# Changing a minibinder against heat-shock protein 15

A glutamate on a helix of heat-shock protein 15 offered two kinds of chemistry at once: a charged side chain for salt bridges and an accessible backbone for hydrogen bonds. A 66-residue minibinder lay across this glutamate and the neighbouring strands of the target.

Target sequence: MNYKISTEPGARLRIDKWLWAARFFKTRSLATDAVEKGRVRIGGATVKPAKDVRVGDLVEIEIERIVWQIQVLGVCDVRGPASVAQTLYAETEEGRQKRQQENERRKTYREPAAELHGRPTKRDRRVIDKFSREG

Starting binder: DDAIIEMLEYMLVGVYIMINMLRRMEDEIPDRNSEEYRMIERQIKMLRAMARRLERMLREERAANQ

The predicted pose of the binder on its target:
């Protein structure tokens, strides 16, 4: 399959289709629904599903109470495999730090009696890996 | 100032593209203790520091234009 990924400054695609192509949501309907419910922001503002996203935009996406802040690196109007989808964006350094701080707060907030002495980071890593696959 | 913001955005896109490329190269190195793996990790660290600086510059430039 030949995937045409546009990384040029003028390249754009409606946000709901982009979210699906980038594999943040399994279906177009799920992506559209998330945008309509205000779970997606471009440049800090909620948007309509047909709003164009462009290369260089800052996008925030809430999935299962986790906010992912990403930089758009490219657009593609077809949904390829995960390796292709991952080239369309990168998590920002700010977003990465905020997510790591939130993850650490959750570990500290857990009750000691309910926590098994193990590696709760394995669960957190599984959520991240699952998010990448479900995108 | 719109031109400055656009330039910073393209620089940041370029930095993240390079980080993504290095991470894919890193995934293909089986020995995580190899010198090759450690060299790539150092390059990623340098690029991430650059990304943090560009992100700060963008925030400052966008705030100045408000």

Every structure here was predicted, and every binding outcome was computed from those structures rather than measured.

That glutamate, the target's Glu93, faced the binder's second helix. Binder Arg48 and Arg52 formed salt bridges with it, Glu55 hydrogen-bonded to the backbone of target Glu93 and Glu94, and Arg59 paired with Glu94. On the binder's first helix, Val13, Tyr16 and Ile17 gathered around target Leu73, while Leu12 and Tyr16 rested against target Gln71. All changes below were made in the binder.

## p.Leu12Phe and p.Glu55Gly

Following p.Leu12Phe and p.Glu55Gly, predicted affinity for the target fell far below that of the starting design. The mutant could not be placed reliably, so its contacts were unknown. Phenylalanine may have crowded target Gln71, where leucine had fitted. Glycine removed the side chain that had reached the backbone of target Glu93 and Glu94, and it also tends to destabilize helices.

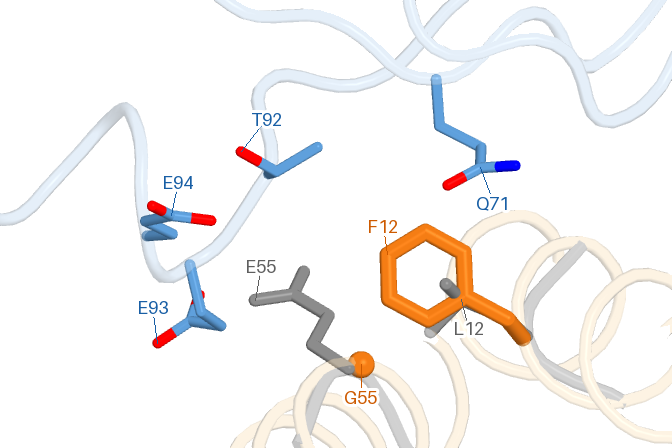
p.Leu12Phe and p.Glu55Gly are overlaid on the earlier pose, with old side chains gray, new ones orange, and target Gln71, Thr92, Glu93 and Glu94 blue. These views use one predicted model apiece and draw its polar contacts as dashes; the discussion ignores those that don't recur across predictions.

## p.Ile17Val and p.Asn20Asp

The p.Ile17Val and p.Asn20Asp mutant was expected to bind far less avidly than the starting design. No trustworthy arrangement of the complex emerged. Ile17 had leaned on target Leu73, which the shorter valine might cover less well. Asn20 had hydrogen-bonded to the backbone of target Tyr89, and aspartate, though similar in shape, replaces a hydrogen-bond donor with a negative charge.

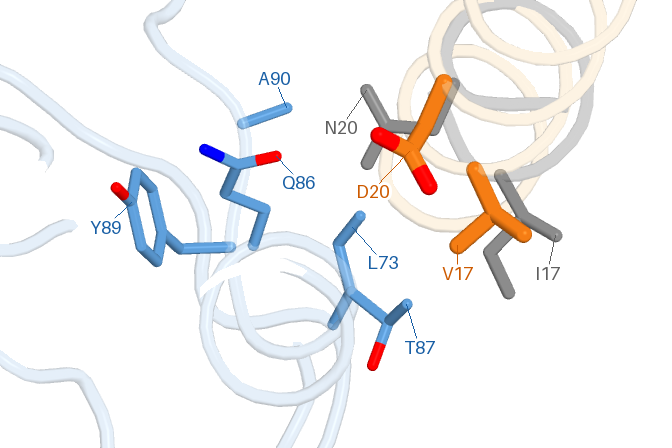
p.Asn20Asp and p.Ile17Val are overlaid on the earlier pose beside target Leu73, Tyr89 and Ala90.

## p.Val13Met and p.Arg52Ala

Between the starting design and the p.Val13Met and p.Arg52Ala mutant, the better predicted binder was the starting design, by far. Val13 had touched target Val55 and Leu73, whereas methionine kept only Leu73. Ala52 still met target Glu93 but could form no salt bridge.

Binder Arg48 gained contact with target Arg96, but the first helix loosened: Tyr10 left target Pro9, Leu12 left Gln71, and Tyr16 lost its hydrogen bond to the Glu93 backbone. Poorer fit, lost charge pairing or both could have been responsible.

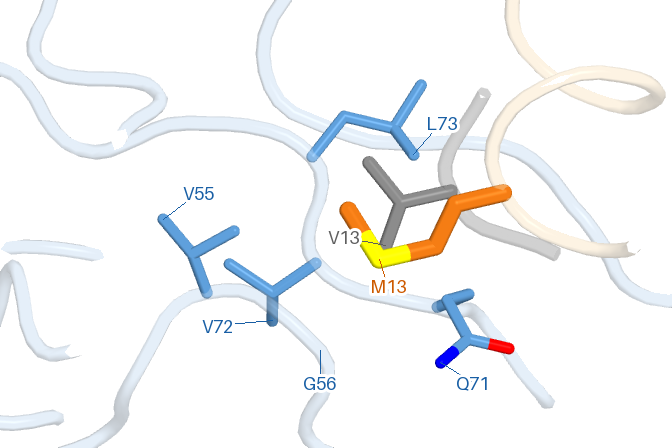
p.Val13Met is shown with target Val55, Gln71 and Leu73.

## p.Arg48Asp and p.Glu55Asp

With p.Arg48Asp and p.Glu55Asp, computed affinity dropped steeply from that of the starting design. The binder's position was uncertain, leaving only chemical inference. Asp48 put an acid where arginine had paired with target Glu93, inviting repulsion. Asp55 kept its charge but, being one carbon shorter, may have fallen short of the target backbone.

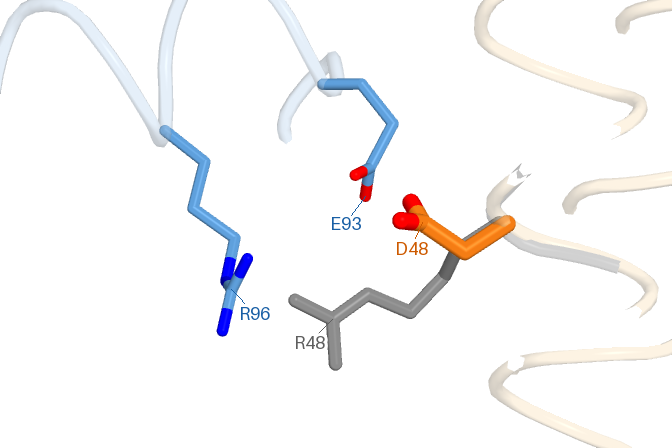
p.Arg48Asp is overlaid on the earlier pose near target Glu93 and Arg96.

## p.Tyr10Phe and p.Leu12Tyr

The p.Tyr10Phe and p.Leu12Tyr mutant was predicted to bind much less avidly than the starting design. Phe10 stayed against target Pro9, and Tyr12 reached Leu73 as well as Gln71. However, the binder shifted. Its Ile17 picked up target Thr7, while its Tyr16 lost Gln71, Thr92 and the Glu93 backbone. The larger residue at position 12 may have gained its contact at a neighbour's expense.

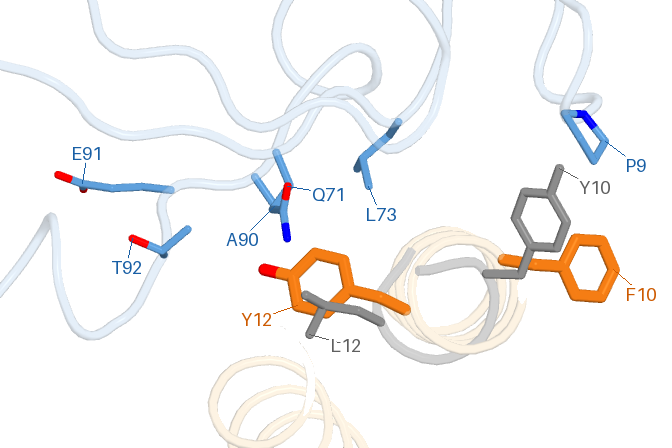
p.Leu12Tyr and p.Tyr10Phe are shown with target Pro9, Gln71, Leu73 and Thr92.

## p.Tyr16Asn and p.Glu35Pro

Of the starting design and the p.Tyr16Asn and p.Glu35Pro mutant, the better modelled binder was the mutant. It became the best design so far, and both changes were carried forward.

Tyr16 had spread across target Gln71, Leu73, Ala90 and Thr92 and hydrogen-bonded to the Glu93 backbone. Asn16 kept Leu73 and Ala90 and formed a hydrogen bond with Gln71. The binder's backbone at Glu9 and Val13 now hydrogen-bonded to Gln71 too, and Val13 nestled against it. A small amide plausibly let the helix settle closer to this strand. Position 35 had no stable target contact before or after, although an indirect effect of proline could not be excluded.

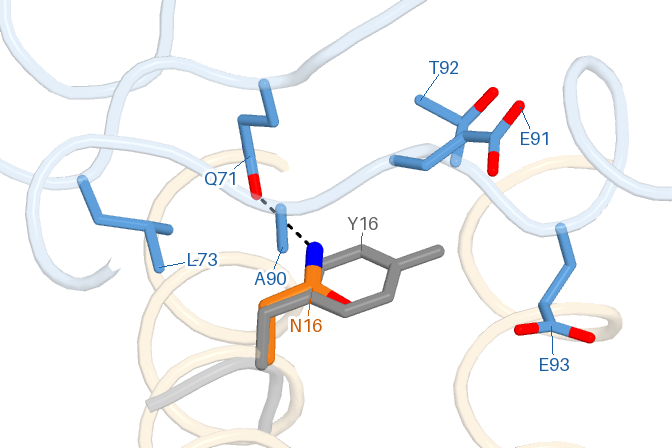
p.Tyr16Asn is shown with target Gln71, Leu73, Ala90, Thr92 and Glu93.

## p.Ala51Val and p.Glu55Gln

After p.Ala51Val and p.Glu55Gln, predicted affinity was far lower than for the best design so far. The mutant found no dependable placement. Ala51 had only grazed target Glu93, and branched valine may have crowded it. Gln55 removed a negative charge near target Glu94, which looks helpful, but a neutral amide generally accepts backbone hydrogen bonds less strongly than a carboxylate.

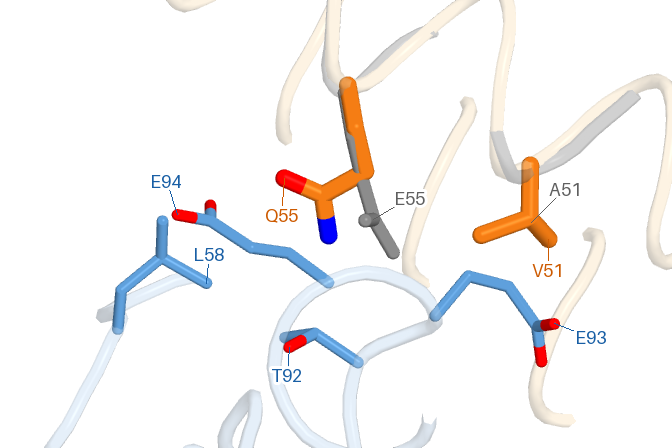
p.Glu55Gln and p.Ala51Val are overlaid on the earlier pose beside target Thr92, Glu93 and Glu94.

## p.Arg24Leu and p.Arg59Glu

The p.Arg24Leu and p.Arg59Glu mutant was expected to bind far less avidly than the best design so far. Leu24 gave up arginine's hydrogen bond to the backbone of target Ser83 and found no lasting replacement. Glu59 turned a salt bridge with target Glu94 into a meeting of like charges. A new hydrogen bond from binder Tyr10 to the backbone of target Thr7 apparently could not compensate.

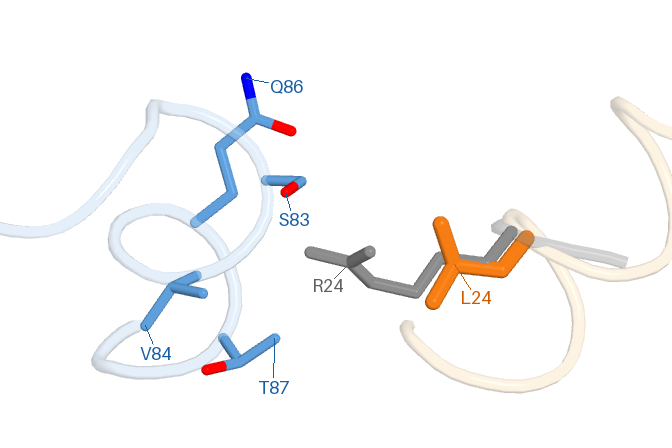
p.Arg24Leu is shown with target Ser83, Val84, Gln86 and Thr87.

## p.Asn16Tyr and p.Arg23Glu

Set against the p.Asn16Tyr and p.Arg23Glu mutant, the best design so far was much the better predicted binder. Tyr16 recovered its original contacts, and Glu23 formed a salt bridge with target Lys122, where arginine had had no regular partner. Yet the binder moved, and target Gln71 lost its hydrogen bonds with binder position 16 and the Glu9 and Val13 backbone. This suggested that those bonds mattered more than the ring's broad coverage.

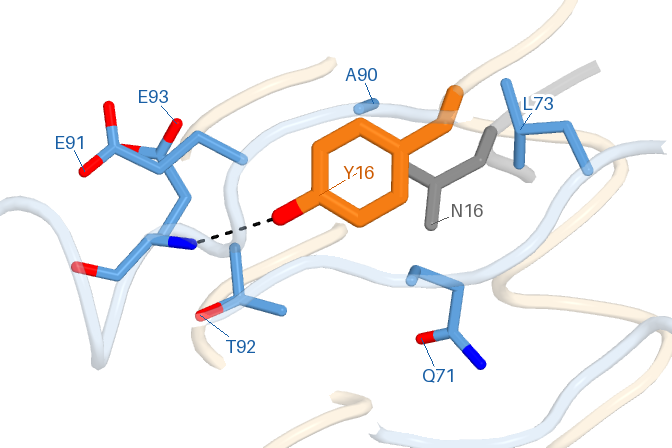
p.Asn16Tyr is shown with target Gln71, Leu73, Ala90, Thr92 and Glu93.

## p.Arg23Tyr and p.Arg48Asp

Following p.Arg23Tyr and p.Arg48Asp, modelled affinity decreased sharply relative to the best design so far. The complex was too uncertain to read. Arg23 had held no persistent contact, whereas Arg48 had paired with target Glu93. The charge reversal at position 48 was therefore the likelier cause, though it was never tested alone.

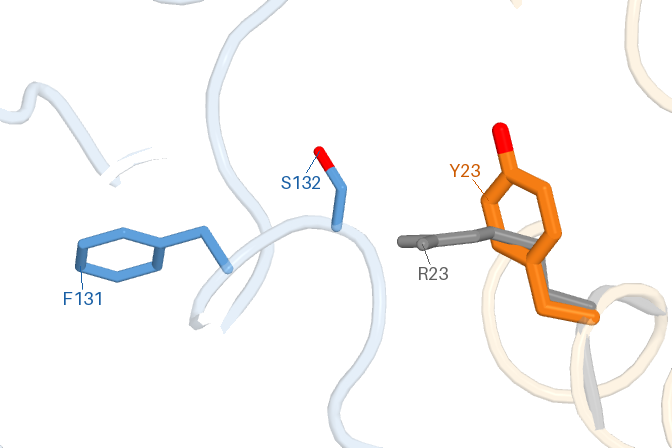
p.Arg23Tyr is overlaid on the earlier pose near target Phe131 and Ser132.

## p.Glu6Arg and p.Arg23Lys

The p.Glu6Arg and p.Arg23Lys mutant was predicted to bind more avidly than the best design so far, and both changes were kept. Glu6 had not engaged the target consistently. Arg6 formed a salt bridge with target Asp57, despite lying near the positive Arg54. Position 23 remained without a steady partner, so the new charge pair was the more visible explanation, if an unproven one.

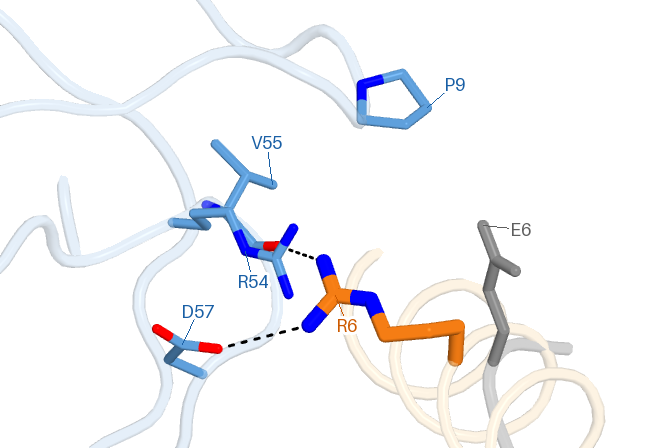
p.Glu6Arg is shown with target Pro9, Arg54, Val55 and Asp57.

## p.Ile17Met and p.Glu55Phe

Between the best design so far and the p.Ile17Met and p.Glu55Phe mutant, the former was by far the better computed binder. No reliable docking emerged for the mutant. Methionine preserved the hydrophobic character of the position facing target Leu73. A phenyl ring, however, could not reproduce the hydrogen bonds from Glu55 to the backbone of target Glu93 and Glu94.

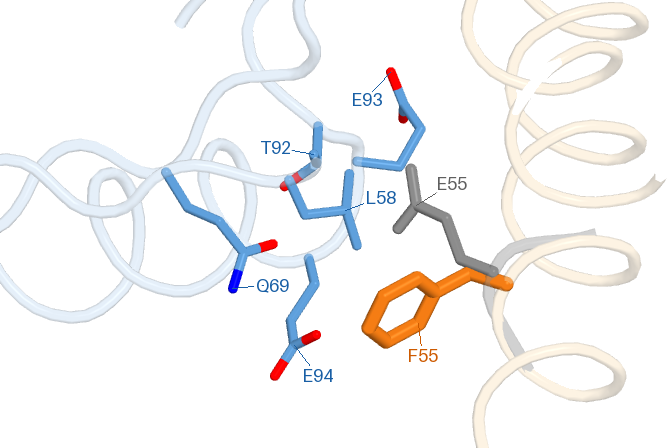
p.Glu55Phe is overlaid on the earlier pose beside target Thr92, Glu93 and Glu94.

## p.Glu9Lys and p.Arg53Glu

With p.Glu9Lys and p.Arg53Glu, predicted affinity rose above that of the best design so far, and both changes were carried forward. Glu9 had sat near the similarly negative target Asp57. Lys9 formed a salt bridge there while retaining the contact with target Gly56 and the backbone hydrogen bond to Gln71. Binder Arg6 also ceased to lie close to target Arg54. Position 53 had no settled contact in either form, so better charge matching around Asp57 was the probable reason.

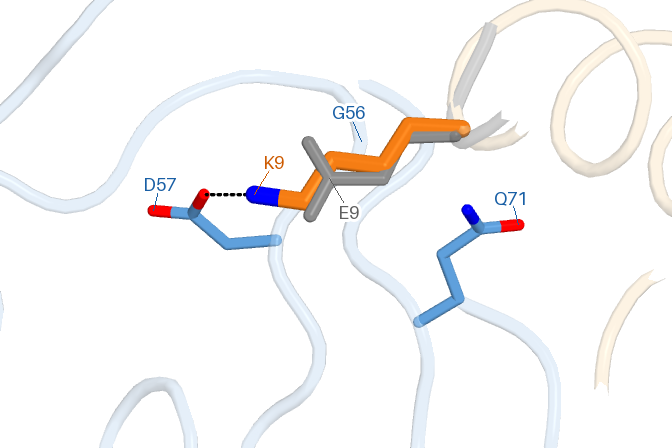
p.Glu9Lys is shown with target Gly56, Asp57 and Gln71.

## p.Lys9Gln and p.Asn16Phe

The p.Lys9Gln and p.Asn16Phe mutant was expected to bind much less avidly than the best design so far. Gln9 still touched target Gly56 but lost the Asp57 salt bridge and the backbone bond to Gln71. Phe16 covered target Gln71, Leu73, Ala90 and Thr92 without asparagine's hydrogen bond. Binder Val13 also parted from Gln71, and Asn20 lost its bond to target Tyr89. Extra hydrophobic surface seemed a poor exchange for these polar links.

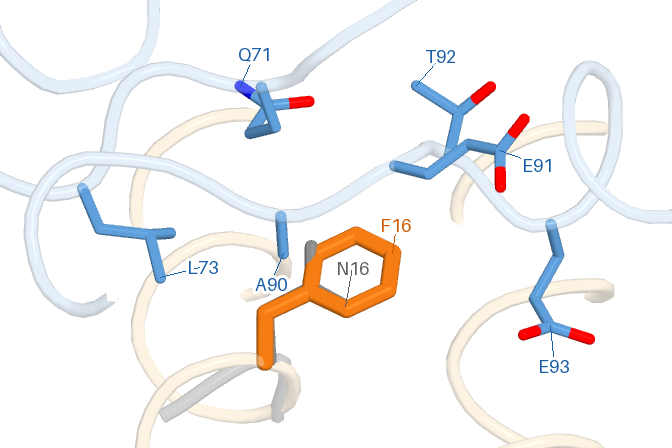
p.Asn16Phe is shown with target Gln71, Leu73, Ala90 and Thr92.

## p.Ile17Met and p.Arg24Met

Of the best design so far and the p.Ile17Met and p.Arg24Met mutant, neither was clearly the better predicted binder, and the changes were not kept. Met17 maintained contact with target Leu73 and added Thr7, while Met24 lost the bond to the backbone of target Ser83. Either both effects were small or they cancelled. This tolerance pointed to p.Glu55Phe and p.Arg59Glu as the likelier culprits in their earlier pairings.

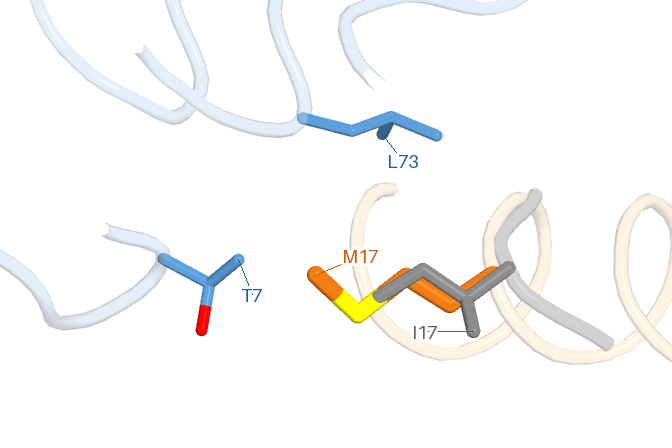
p.Ile17Met is shown with target Thr7 and Leu73.

## p.Tyr10Asp and p.Asn16Phe

After p.Tyr10Asp and p.Asn16Phe, computed affinity fell far below that of the best design so far. Tyr10 had lain against target Pro9 and Val55, but the short, charged aspartate merely brushed Pro9. Phe16 again traded a hydrogen bond for wider packing. Binder Lys9 lost its bonds to target Asp57 and Gln71, and binder Leu12 lost Gln71, suggesting that the first helix was poorly seated.

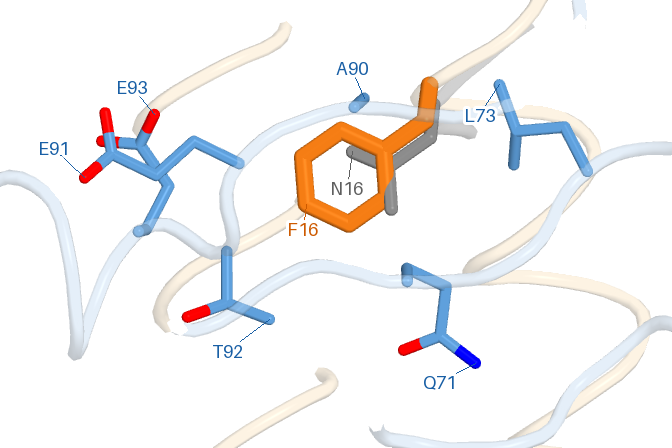
p.Asn16Phe is shown among target Gln71, Leu73, Ala90 and Thr92.

## The final design

The best design overall emerged from the p.Glu9Lys and p.Arg53Glu mutant, which also carried p.Glu6Arg, p.Tyr16Asn, p.Arg23Lys and p.Glu35Pro.

Final sequence: DDAIIRMLKYMLVGVNIMINMLKRMEDEIPDRNSPEYRMIERQIKMLRAMARELERMLREERAANQ

It was predicted to bind far better than the starting design, and its interface was modelled with confidence. In this structure binder Lys23 formed a salt bridge with target Glu134, while the earlier pairing of Arg6 with target Asp57 was absent, so both contacts deserved caution. Because changes came in pairs, their individual contributions remained inferences.

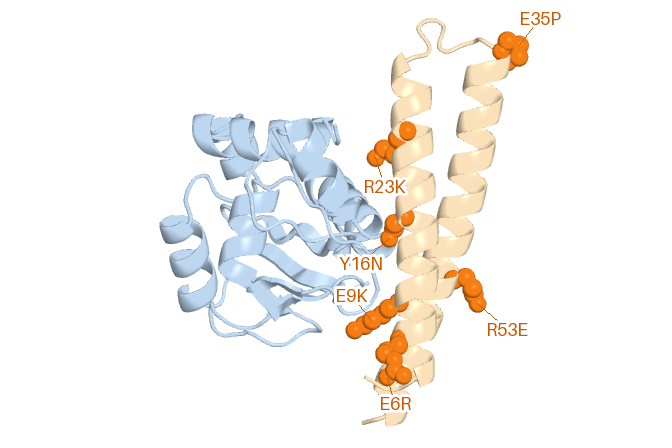
The final complex is shown with the target pale blue, the binder pale orange, and side chains that differ from the start as orange spheres.

## What the target wanted from a binder

Along the binder's first helix, the predictions favored a close, hydrogen-bonded fit against target Gln71, with a small amide at position 16. Around it they favored tyrosine at 10 over target Pro9 and Val55, leucine at 12 against Gln71, valine at 13 and isoleucine or methionine at 17 against Leu73, and asparagine at 20 for the Tyr89 backbone. Positive charge at position 9, and less certainly at 6, suited target Asp57.

On the second helix, they favored arginines at 48, 52 and 59 facing target Glu93 and Glu94, with glutamate at 55 reaching the backbone of those same residues. Every mutant that replaced Glu55 lost a reliable pose, even with aspartate or glutamine. The predictions therefore argued against altering that glutamate, against aromatic rings at 12 or 16, and against acids at 9, 10, 20, 48 or 59.